# A minibinder against a general stress protein from Pseudolysobacter antarcticus

The binder covered a surface of this general stress protein where strands and loops meet short helical stretches. It included a hydrophobic patch, exposed backbone and several positively charged side chains.

Target sequence: MRSDSMSQSHLDNDAVKEVGKHIRHAKVAMFTTRSNGDRLISRPLHTRDTEFDGNLWFFTGLDTTKVGEIKSNPRVNLAYVDAGDGAFLSVEGRAEIVRDQHKVDELWSDAMDSIFFKGGKTDPNLVLIKVTCESAELWTSSSTAIGRVYNFIKAKITGDEKDLGAHKHVELKH

Starting binder, 63 residues: QRLTASERAAAIEELQTAIPILKAIMRRLVENGGNSEATEDEFNILKGMVEQAQDEIEELRKQ

The two are predicted to dock like this:
């Protein structure tokens, strides 16, 4: 039985680690915002590599339409596909635009970020998106048609039959 | 399905070859499109691909 008071007290450390693992494997979210006129618009955003604590971080340009959309309506969805593990993840949360140089310094990777942000980690167009994650739905290889076919073929080859599916709902902060 | 040592070495070499090509594409993408939002979208995909290739090399070396 779910209630409004369950979010923090029902946070499962193993479930959070499992969600975080699939996010780190997938790297890129299809990040959905509400556009003006109630449209849902998605684009690929690269998830900054941190230990998952219920928050997700992204770099973006301040002068992009997604920044305006987030400021107008902070509700977002993040879809991840971890093809290697046959996992699919839908994360619901709230986004905010953040300027925090300490956090940028923590997350910055000179090897690739400087290709896009020519001003470096103090580029005036660089801002953070912070997503406070509220829930996640996780489907593993055992719960998808592709996963079921793969596990069936693998079991015939190795003689080892595995579970044929799983779906989890994970309540996160807030 | 396990790869042989020879198959792992060939896969690693293939991935190692792909990474600098992907980075060169990232550079040309930004040279051509600047910091536009459309360029950012494609840049994010390519960065993810580089990082996935790096992770796969690491996993193959553990075998």
């Amino acid at each position: 039985m779910r209630s409004d008071s369950m979010s923090q007290s029902h946070l499962d450390n193993d479930a959070v680690k499992e969600v975080g693992k699939h996010i780190r494997h997938a790297k890129v979210a299809m990040f959905t915002t509400r556009s003006n006129g109630d449209r849902l618009i998605s684009r690929p955003l690269h998830t900054r590599d941190t230990e998952f604590d219920g928050n997700l971080w992204f770099f973006t340009g301040l002068d992009t339409t997604k920044v305006g959309e987030i400021k107008s309506n902070p509700r977002v969805n993040l879809a991840y596909v971890d093809a290697g593990d046959g996992a699919f993840l839908s994360v619901e949360g709230r986004a905010e635009i953040v300027r925090d140089q300490h956090k940028v310094d923590e997350l910055w990777s000179d090897a690739m970020d400087s290709i896009f942000f020519k001003g470096g980690k103090t580029d005036p167009n660089l801002v953070l998106i912070k997503v406070t994650c509220e829930s996640a739905e996780l489907w593993t290889s055992s719960s998808t048609a592709i996963g079921r076919v793969y596990n069936f073929i693998k079991a015939k080859i190795t003689g080892d039959e595995k579970d044929l599916g799983a779906h989890k709902h994970v309540e996160l902060k807030h | 399905q396990r790869l042989t040592a020879s198959e792992r070495a060939a896969a690693i070499e293939e991935l190692q070859t792909a990474i600098p090509i992907l980075k060169a594409i990232m550079r040309r993408l930004v040279e051509n499109g600047g910091n536009s939002e459309a360029t950012e979208d494609e840049f994010n995909i390519l960065k993810g691909m580089v990082e996935q290739a790096q992770d796969e090399i690491e996993e193959l070396r553990k075998q």

All structures and outcomes were computed rather than measured, so every effect on binding is a prediction.

The binder's first helix and connecting loop lay against the target's Met112, Ile115 and Phe116, while its second helix ran from the target's Lys66 past His46 to Lys27. Each trial was made on the best design so far and compared with it. Replaced residues always belong to the binder, and the partners they contact belong to the target.

## The second helix and its surroundings

Trial 1 put phenylalanine in place of Val30, tyrosine in place of Asp41 and aspartate in place of Glu51, and was predicted to impair binding. Phe30 kept the valine's partners, while the shorter Asp51 lost Met112 and some packing on His46. Tyr41 hydrogen-bonded to the target's Lys66, but the binder's Glu37 lost its salt bridge to that lysine, suggesting that the ring disturbed an existing polar network.

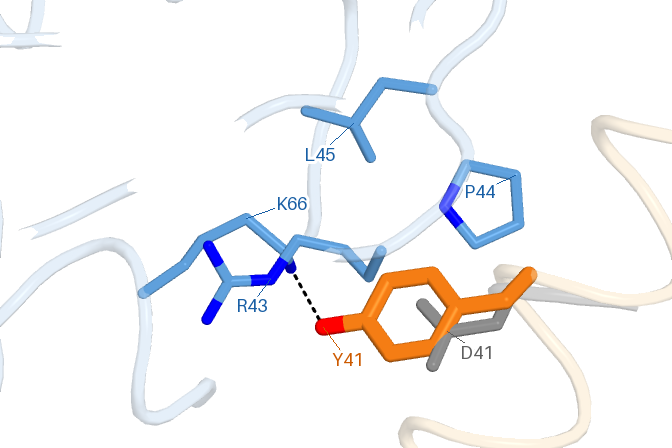
Tyrosine in place of Asp41 near Arg43, Pro44, Leu45 and Lys66, with the old side chain gray, the new one orange and target residues blue. Throughout, dashed lines are the polar contacts of just the one model drawn; the text goes by what most predictions agree on, which may be fewer bonds.

With arginine in place of Lys23 and tryptophan in place of Asp41, trial 2 was expected to be a weaker binder. Arg23 only grazed the target. Trp41 kept Pro44 but lost Arg43, whose positive charge may suit an acidic neighbor better.

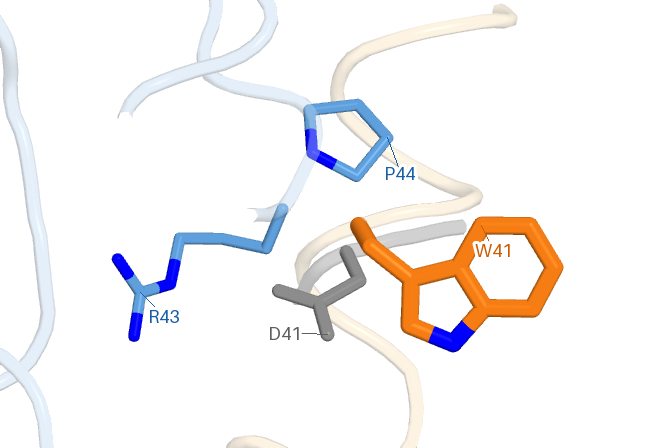
Tryptophan in place of Asp41, beside the target's Arg43 and Pro44.

Trial 3 used phenylalanine in place of Glu40 and histidine in place of Asn44, and was predicted to impair binding severely. No reliable binding arrangement emerged. Glu40 had hydrogen-bonded to Thr60 and the Gly61 backbone and formed a salt bridge with Lys66, none of which a phenyl ring can do. Asn44 had bonded to the Pro44 backbone.

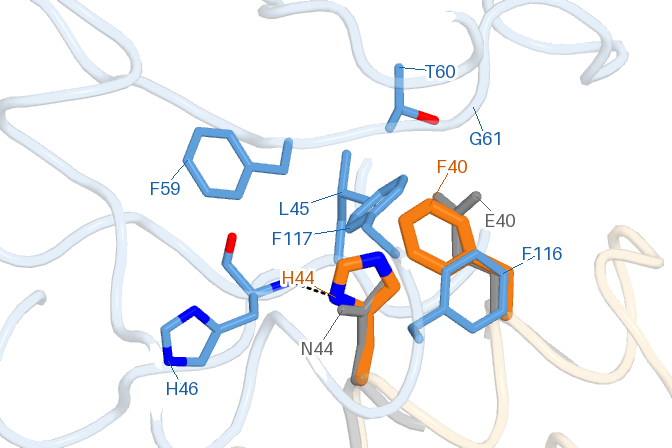
Phenylalanine in place of Glu40 and histidine in place of Asn44, near the target's Leu45, His46, Thr60 and Phe116.

Arginine in place of Glu40 and tryptophan in place of Phe43, in trial 4, were expected to reduce affinity sharply. The binder's placement was again uncertain. Arginine reversed a charge that had paired with the target's Lys66, and tryptophan may have crowded Ile115 and Phe116.

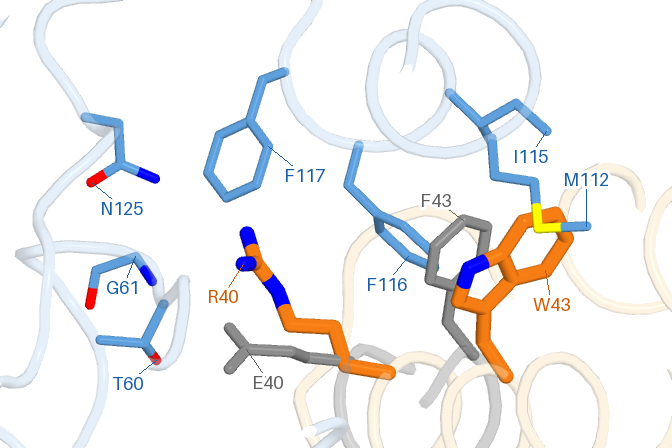
Arginine in place of Glu40 and tryptophan in place of Phe43, near the target's Thr60, Ile115 and Phe116.

Trial 5 combined lysine in place of Glu37, aspartate in place of Glu51 and asparagine in place of Asp55, and was expected to be a much weaker binder. The complex could not be modeled reliably. Glu37 and Asp55 had formed salt bridges with the target's Lys66 and Lys27, respectively, so the likely cost was losing acidic partners at both ends of the helix.

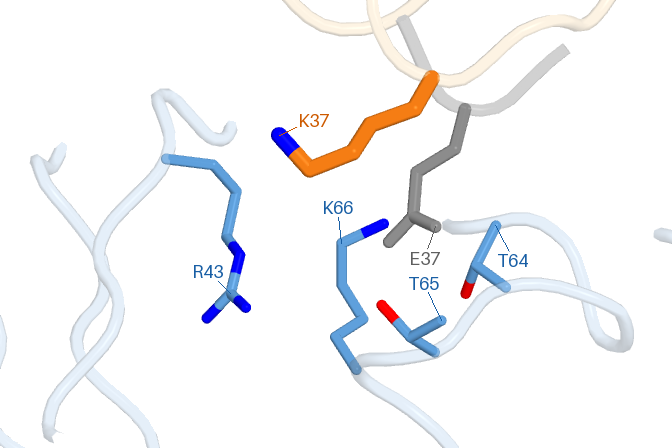
Lysine in place of Glu37, near the target's Thr64, Thr65 and Lys66.

## The groove beside His46 and its flanks

Trial 6 introduced lysine in place of Arg27, histidine in place of Phe43 and tyrosine in place of Lys47, and was predicted to improve binding. Positions 27 and 43 kept their partners. Lys47 had paired with Asp113 but sat close to the like charge of Arg48, whereas Tyr47 hydrogen-bonded to both and still rested on His46 and Met112. Trading repulsion for a polar ring plausibly helped, although no replacement was tested alone. All three were carried forward.

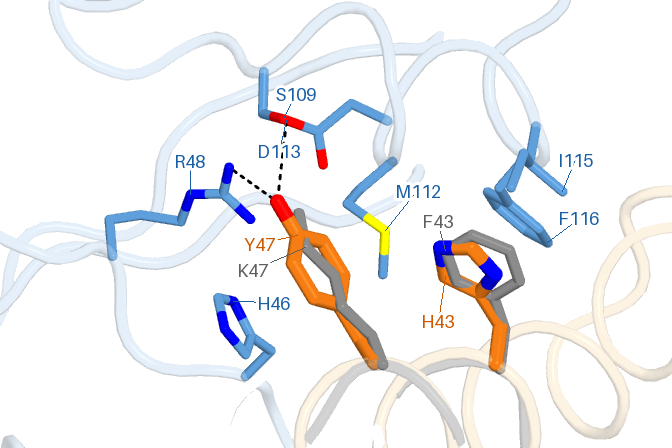
Tyrosine in place of Lys47 and histidine in place of Phe43, near the target's His46, Arg48, Asp113 and Phe116.

In trial 7, arginine in place of Lys27, isoleucine in place of Glu40 and leucine in place of Asp41 were predicted to impair binding greatly. No dependable complex was obtained. The arginine merely restored the starting residue, so suspicion fell on the two hydrophobic side chains, which removed negative charges near the target's Lys66 and Arg43.

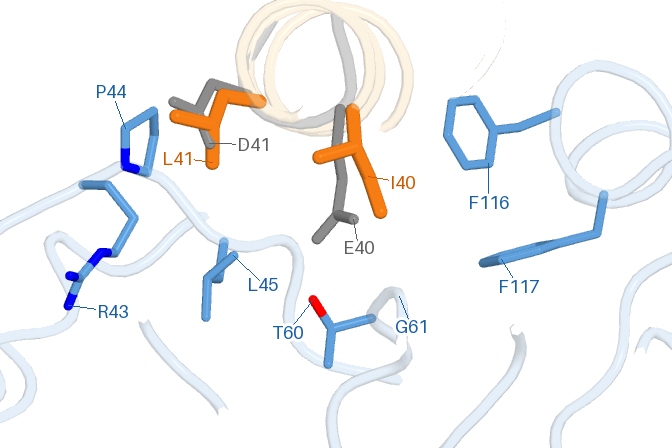
Isoleucine in place of Glu40 and leucine in place of Asp41, near the target's Arg43, Pro44 and Thr60.

Trial 8, with arginine in place of Glu40 and valine in place of Tyr47, was expected to reduce affinity substantially. Arg40 found a salt bridge with Asp63 but gave up Thr60, Gly61 and Lys66. Val47 no longer reached Arg48 or Asp113. The new ion pair apparently could not offset these losses.

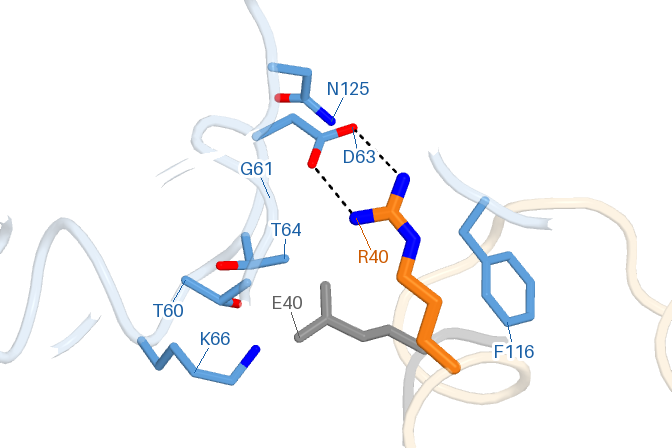
Arginine in place of Glu40, near the target's Thr60, Asp63, Lys66 and Phe116.

Glutamate in place of Asp41, methionine in place of His43 and tyrosine in place of Glu51 were predicted to leave binding about unchanged in trial 9. The first two kept their partners. Tyr51 gained Met112 but lacked the hydrogen bond to His46, and the binder's Tyr47 lost Arg48. Gains and losses may have balanced, and the replacements were not kept.

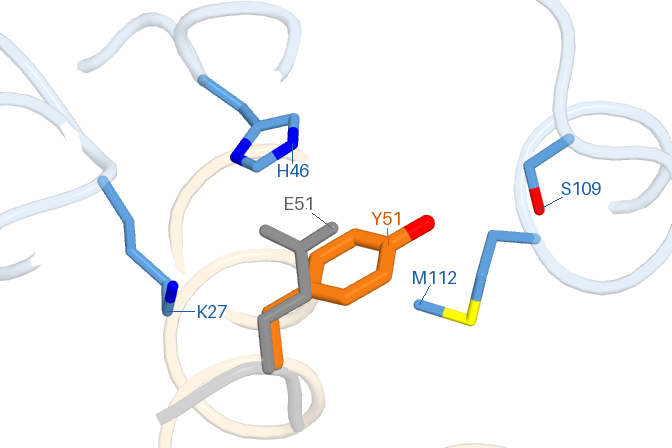
Tyrosine in place of Glu51, near the target's Lys27, His46 and Met112.

## The hydrophobic patch and the binder's periphery

Trial 10 put isoleucine in place of Lys23, threonine in place of Asn35 and valine in place of Thr39, and was expected to enhance affinity. Ile23 brushed Ile115 as well as Met112, while Thr35 and Val39 lay against Phe116 as their predecessors had. With the contacts so similar, a reasonable inference was that less polar side chains suited this greasy patch. The set became part of the best design so far.

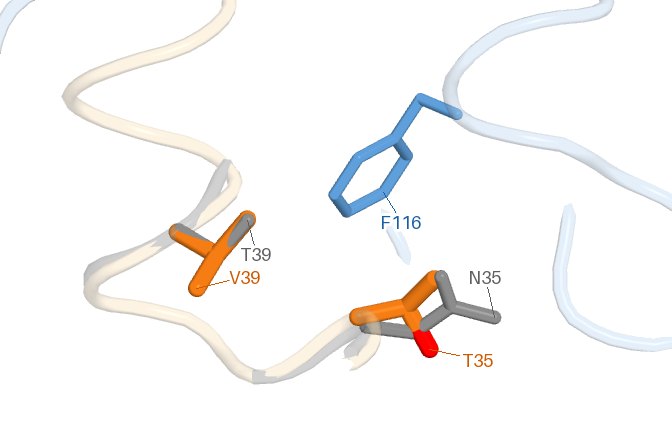
Threonine in place of Asn35 and valine in place of Thr39, beside the target's Phe116.

For trial 11, glycine in place of Ser6 and lysine in place of Glu13 were expected to make little difference to affinity. Neither position touched the target consistently, before or after, and both replacements were dropped.

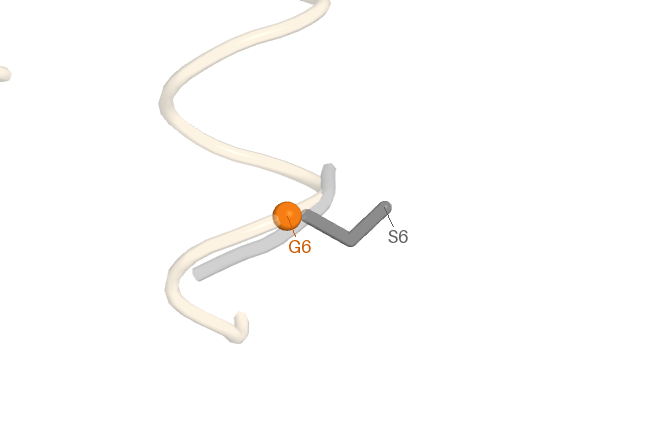
Glycine in place of Ser6, with no target residue close enough to draw.

Valine in place of Ile23, leucine in place of Lys27 and phenylalanine in place of Tyr47 were predicted to impair binding in trial 12. Positions 23 and 27 kept their contacts. Phe47 retained most of the ring's packing but lost the hydrogen bonds to Arg48 and Asp113, making the missing hydroxyl the likeliest cause.

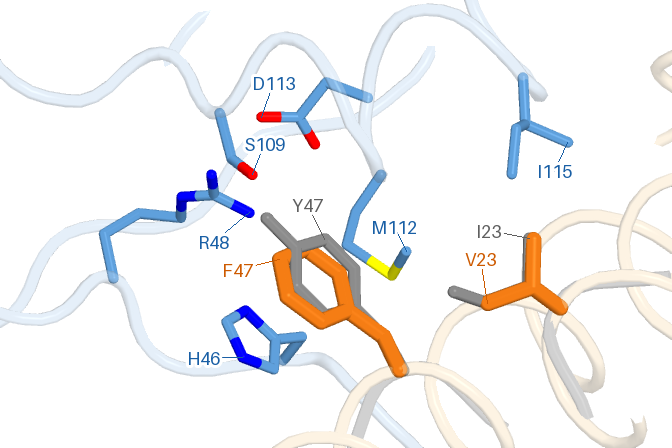
Phenylalanine in place of Tyr47 and valine in place of Ile23, near the target's Arg48, Met112, Asp113 and Ile115.

Trial 13 paired leucine in place of Lys27 with lysine in place of Glu51, and was expected to bind about as well as the best design so far. Leu27 still rested on Ile115. Lys51, like the earlier tyrosine, exchanged the His46 hydrogen bond for contact with Met112, suggesting that position 51 did not need an acid. Neither replacement was retained.

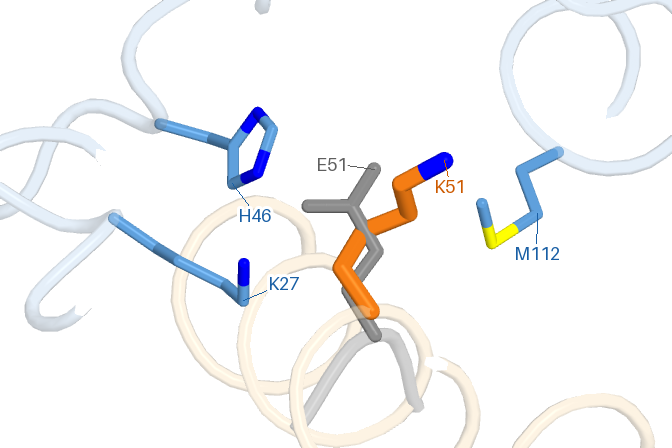
Lysine in place of Glu51, near the target's Lys27, His46 and Met112.

## Polar contacts and the outer face of the second helix

Trial 14 used threonine in place of Glu37, valine in place of Asp41 and isoleucine in place of Gln52, and was expected to be a far weaker binder. Glu37 had bonded to Thr65 and Lys66 through both their backbones and side chains, whereas Thr37 only skimmed Thr64. Val41 lost Arg43, and Ile52 could not reproduce the glutamine's backbone bonds to His25 and Ala26. These branched side chains apparently stripped away too much polar anchoring.

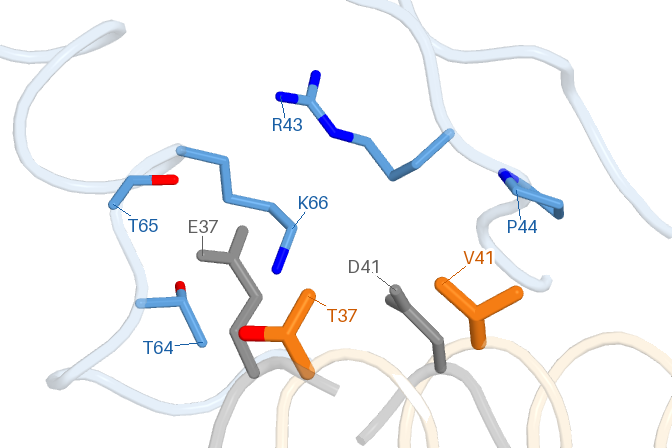
Threonine in place of Glu37 and valine in place of Asp41, near the target's Arg43, Pro44, Thr65 and Lys66.

Histidine in place of Glu37 and leucine in place of Asn44, in trial 15, were predicted to impair binding heavily. His37 retained only Thr64. Leu44 still lay against Leu45 and His46 but lost the backbone hydrogen bonds to Pro44 and His46, probably leaving polar groups covered without partners.

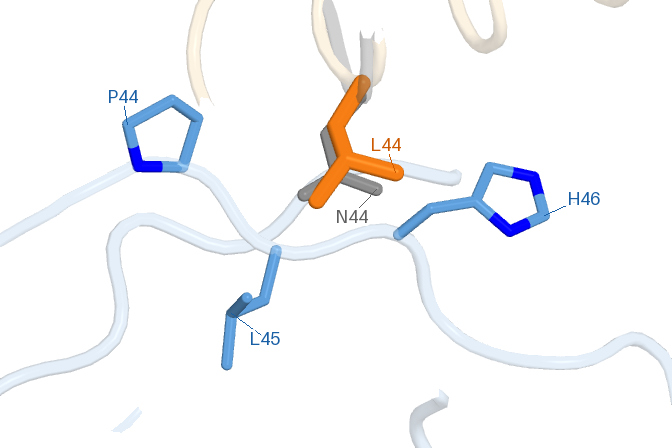
Leucine in place of Asn44, beside the target's Pro44, Leu45 and His46.

With arginine in place of Met49 and alanine in place of Lys62, trial 16 was expected to be a stronger binder. Neither position made lasting contact with the target, so the contacts did not explain the gain. Both replacements were carried forward.

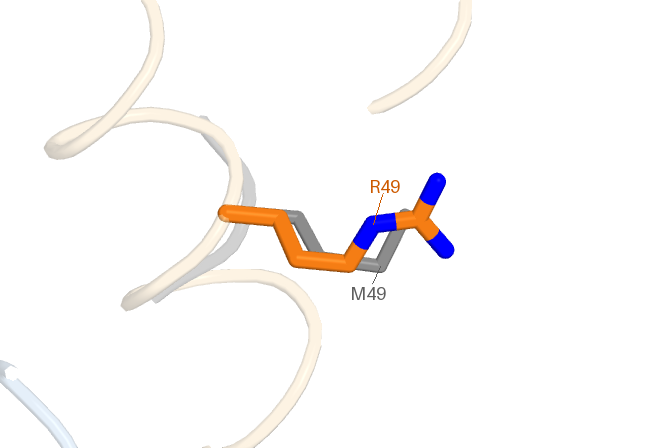
Arginine in place of Met49, with no target residue close enough to draw.

Trial 17 introduced isoleucine in place of Ser36, tyrosine in place of Glu40 and glutamate in place of Gln52, and was expected to reduce affinity greatly. Ile36, like the serine, only grazed Phe116. Tyr40 gained packing on Leu45, Phe59 and Phe117 and bonded to the Phe59 backbone, but both binder salt bridges to Lys66 disappeared. Glu52, lacking an amide donor, lost the bonds to His25 and Ala26. Extra packing seemed a poor substitute for these polar contacts.

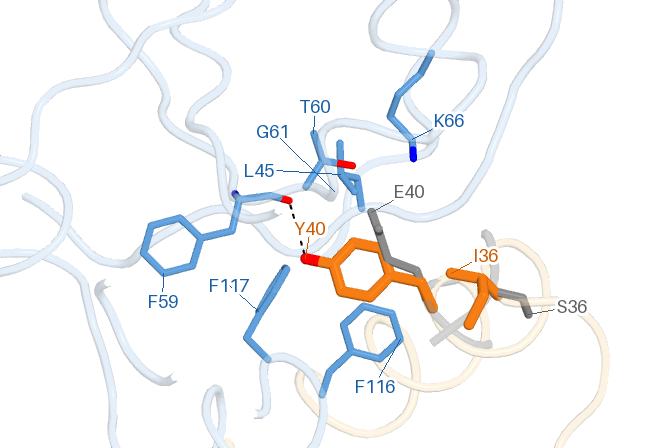
Tyrosine in place of Glu40 and isoleucine in place of Ser36, near the target's Phe59, Thr60, Lys66 and Phe116.

In trial 18, methionine in place of Glu37, isoleucine in place of His43 and phenylalanine in place of Tyr47 were predicted to impair binding severely. Met37 touched Thr64 and Thr65 without the glutamate's polar bonds, Ile43 lost Ile115, and Phe47 again lost Asp113 and the bond to Arg48. The damage was probably shared.

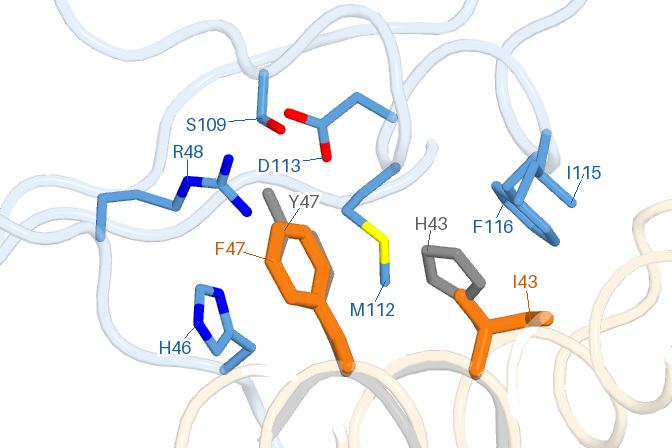
Phenylalanine in place of Tyr47 and isoleucine in place of His43, near the target's Arg48, Asp113, Ile115 and Phe116.

Trial 19 combined leucine in place of Asn44, glutamate in place of Tyr47 and lysine in place of Asp55, and was expected to be a much weaker binder. The binder could not be placed reliably. Plausible causes were the lost amide at 44, an acid at 47 near the target's Asp113, and a positive charge at 55 facing the target's Lys27.

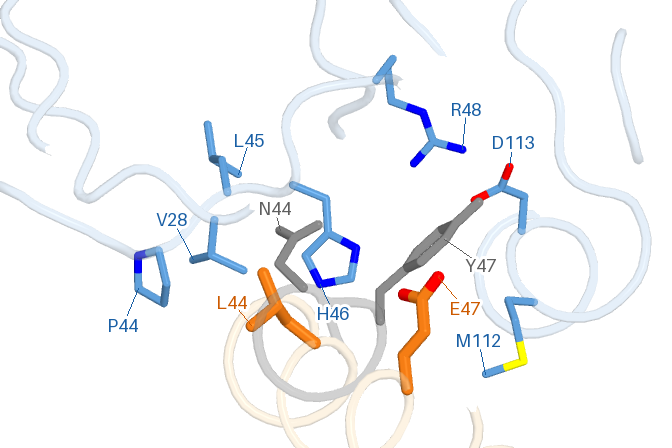
Glutamate in place of Tyr47 and leucine in place of Asn44, near the target's Pro44, His46, Arg48 and Asp113.

## What the target wants from a binder

The best design overall came from trial 16 and included the replacements from trials 6 and 10. It was expected to be a far stronger binder than the starting design.

Final binder: QRLTASERAAAIEELQTAIPILIAIMKRLVENGGTSEAVEDEHNILYGRVEQAQDEIEELRAQ

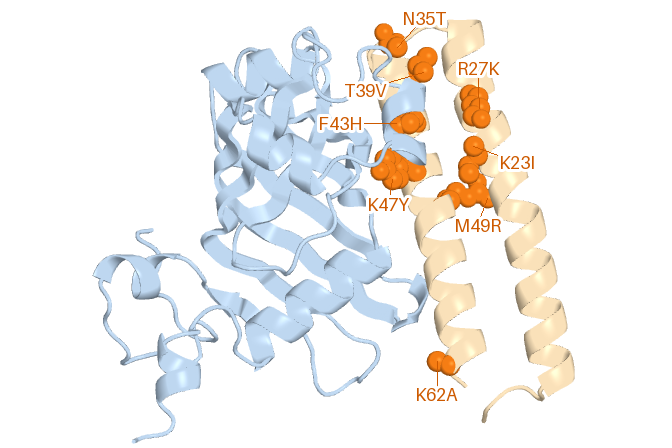
The final complex, with the target pale blue, the binder pale orange and side chains that differ from the start as orange spheres.

The predictions favored glutamates at binder positions 37 and 40, serving the target's Thr60, Gly61, Thr65 and Lys66. They also favored the amides of Asn44 and Gln52 against exposed target backbone, and acids at 41 and 55 near the target's Arg43 and Lys27. Tyrosine suited position 47, bridging the target's Arg48 and Asp113. Against the target's Met112, Ile115 and Phe116, the preferred binder surface was largely nonpolar, including Ile23, Met26, Val30, Thr35 and Val39. Binder positions 27, 43 and 51 accepted some variety.

Because replacements always came in groups, these preferences remain inferences. The predictions argued against reversing the anchoring charges, removing the hydroxyl at 47, or exchanging the anchoring acids and amides for hydrophobic side chains, even ones that added packing.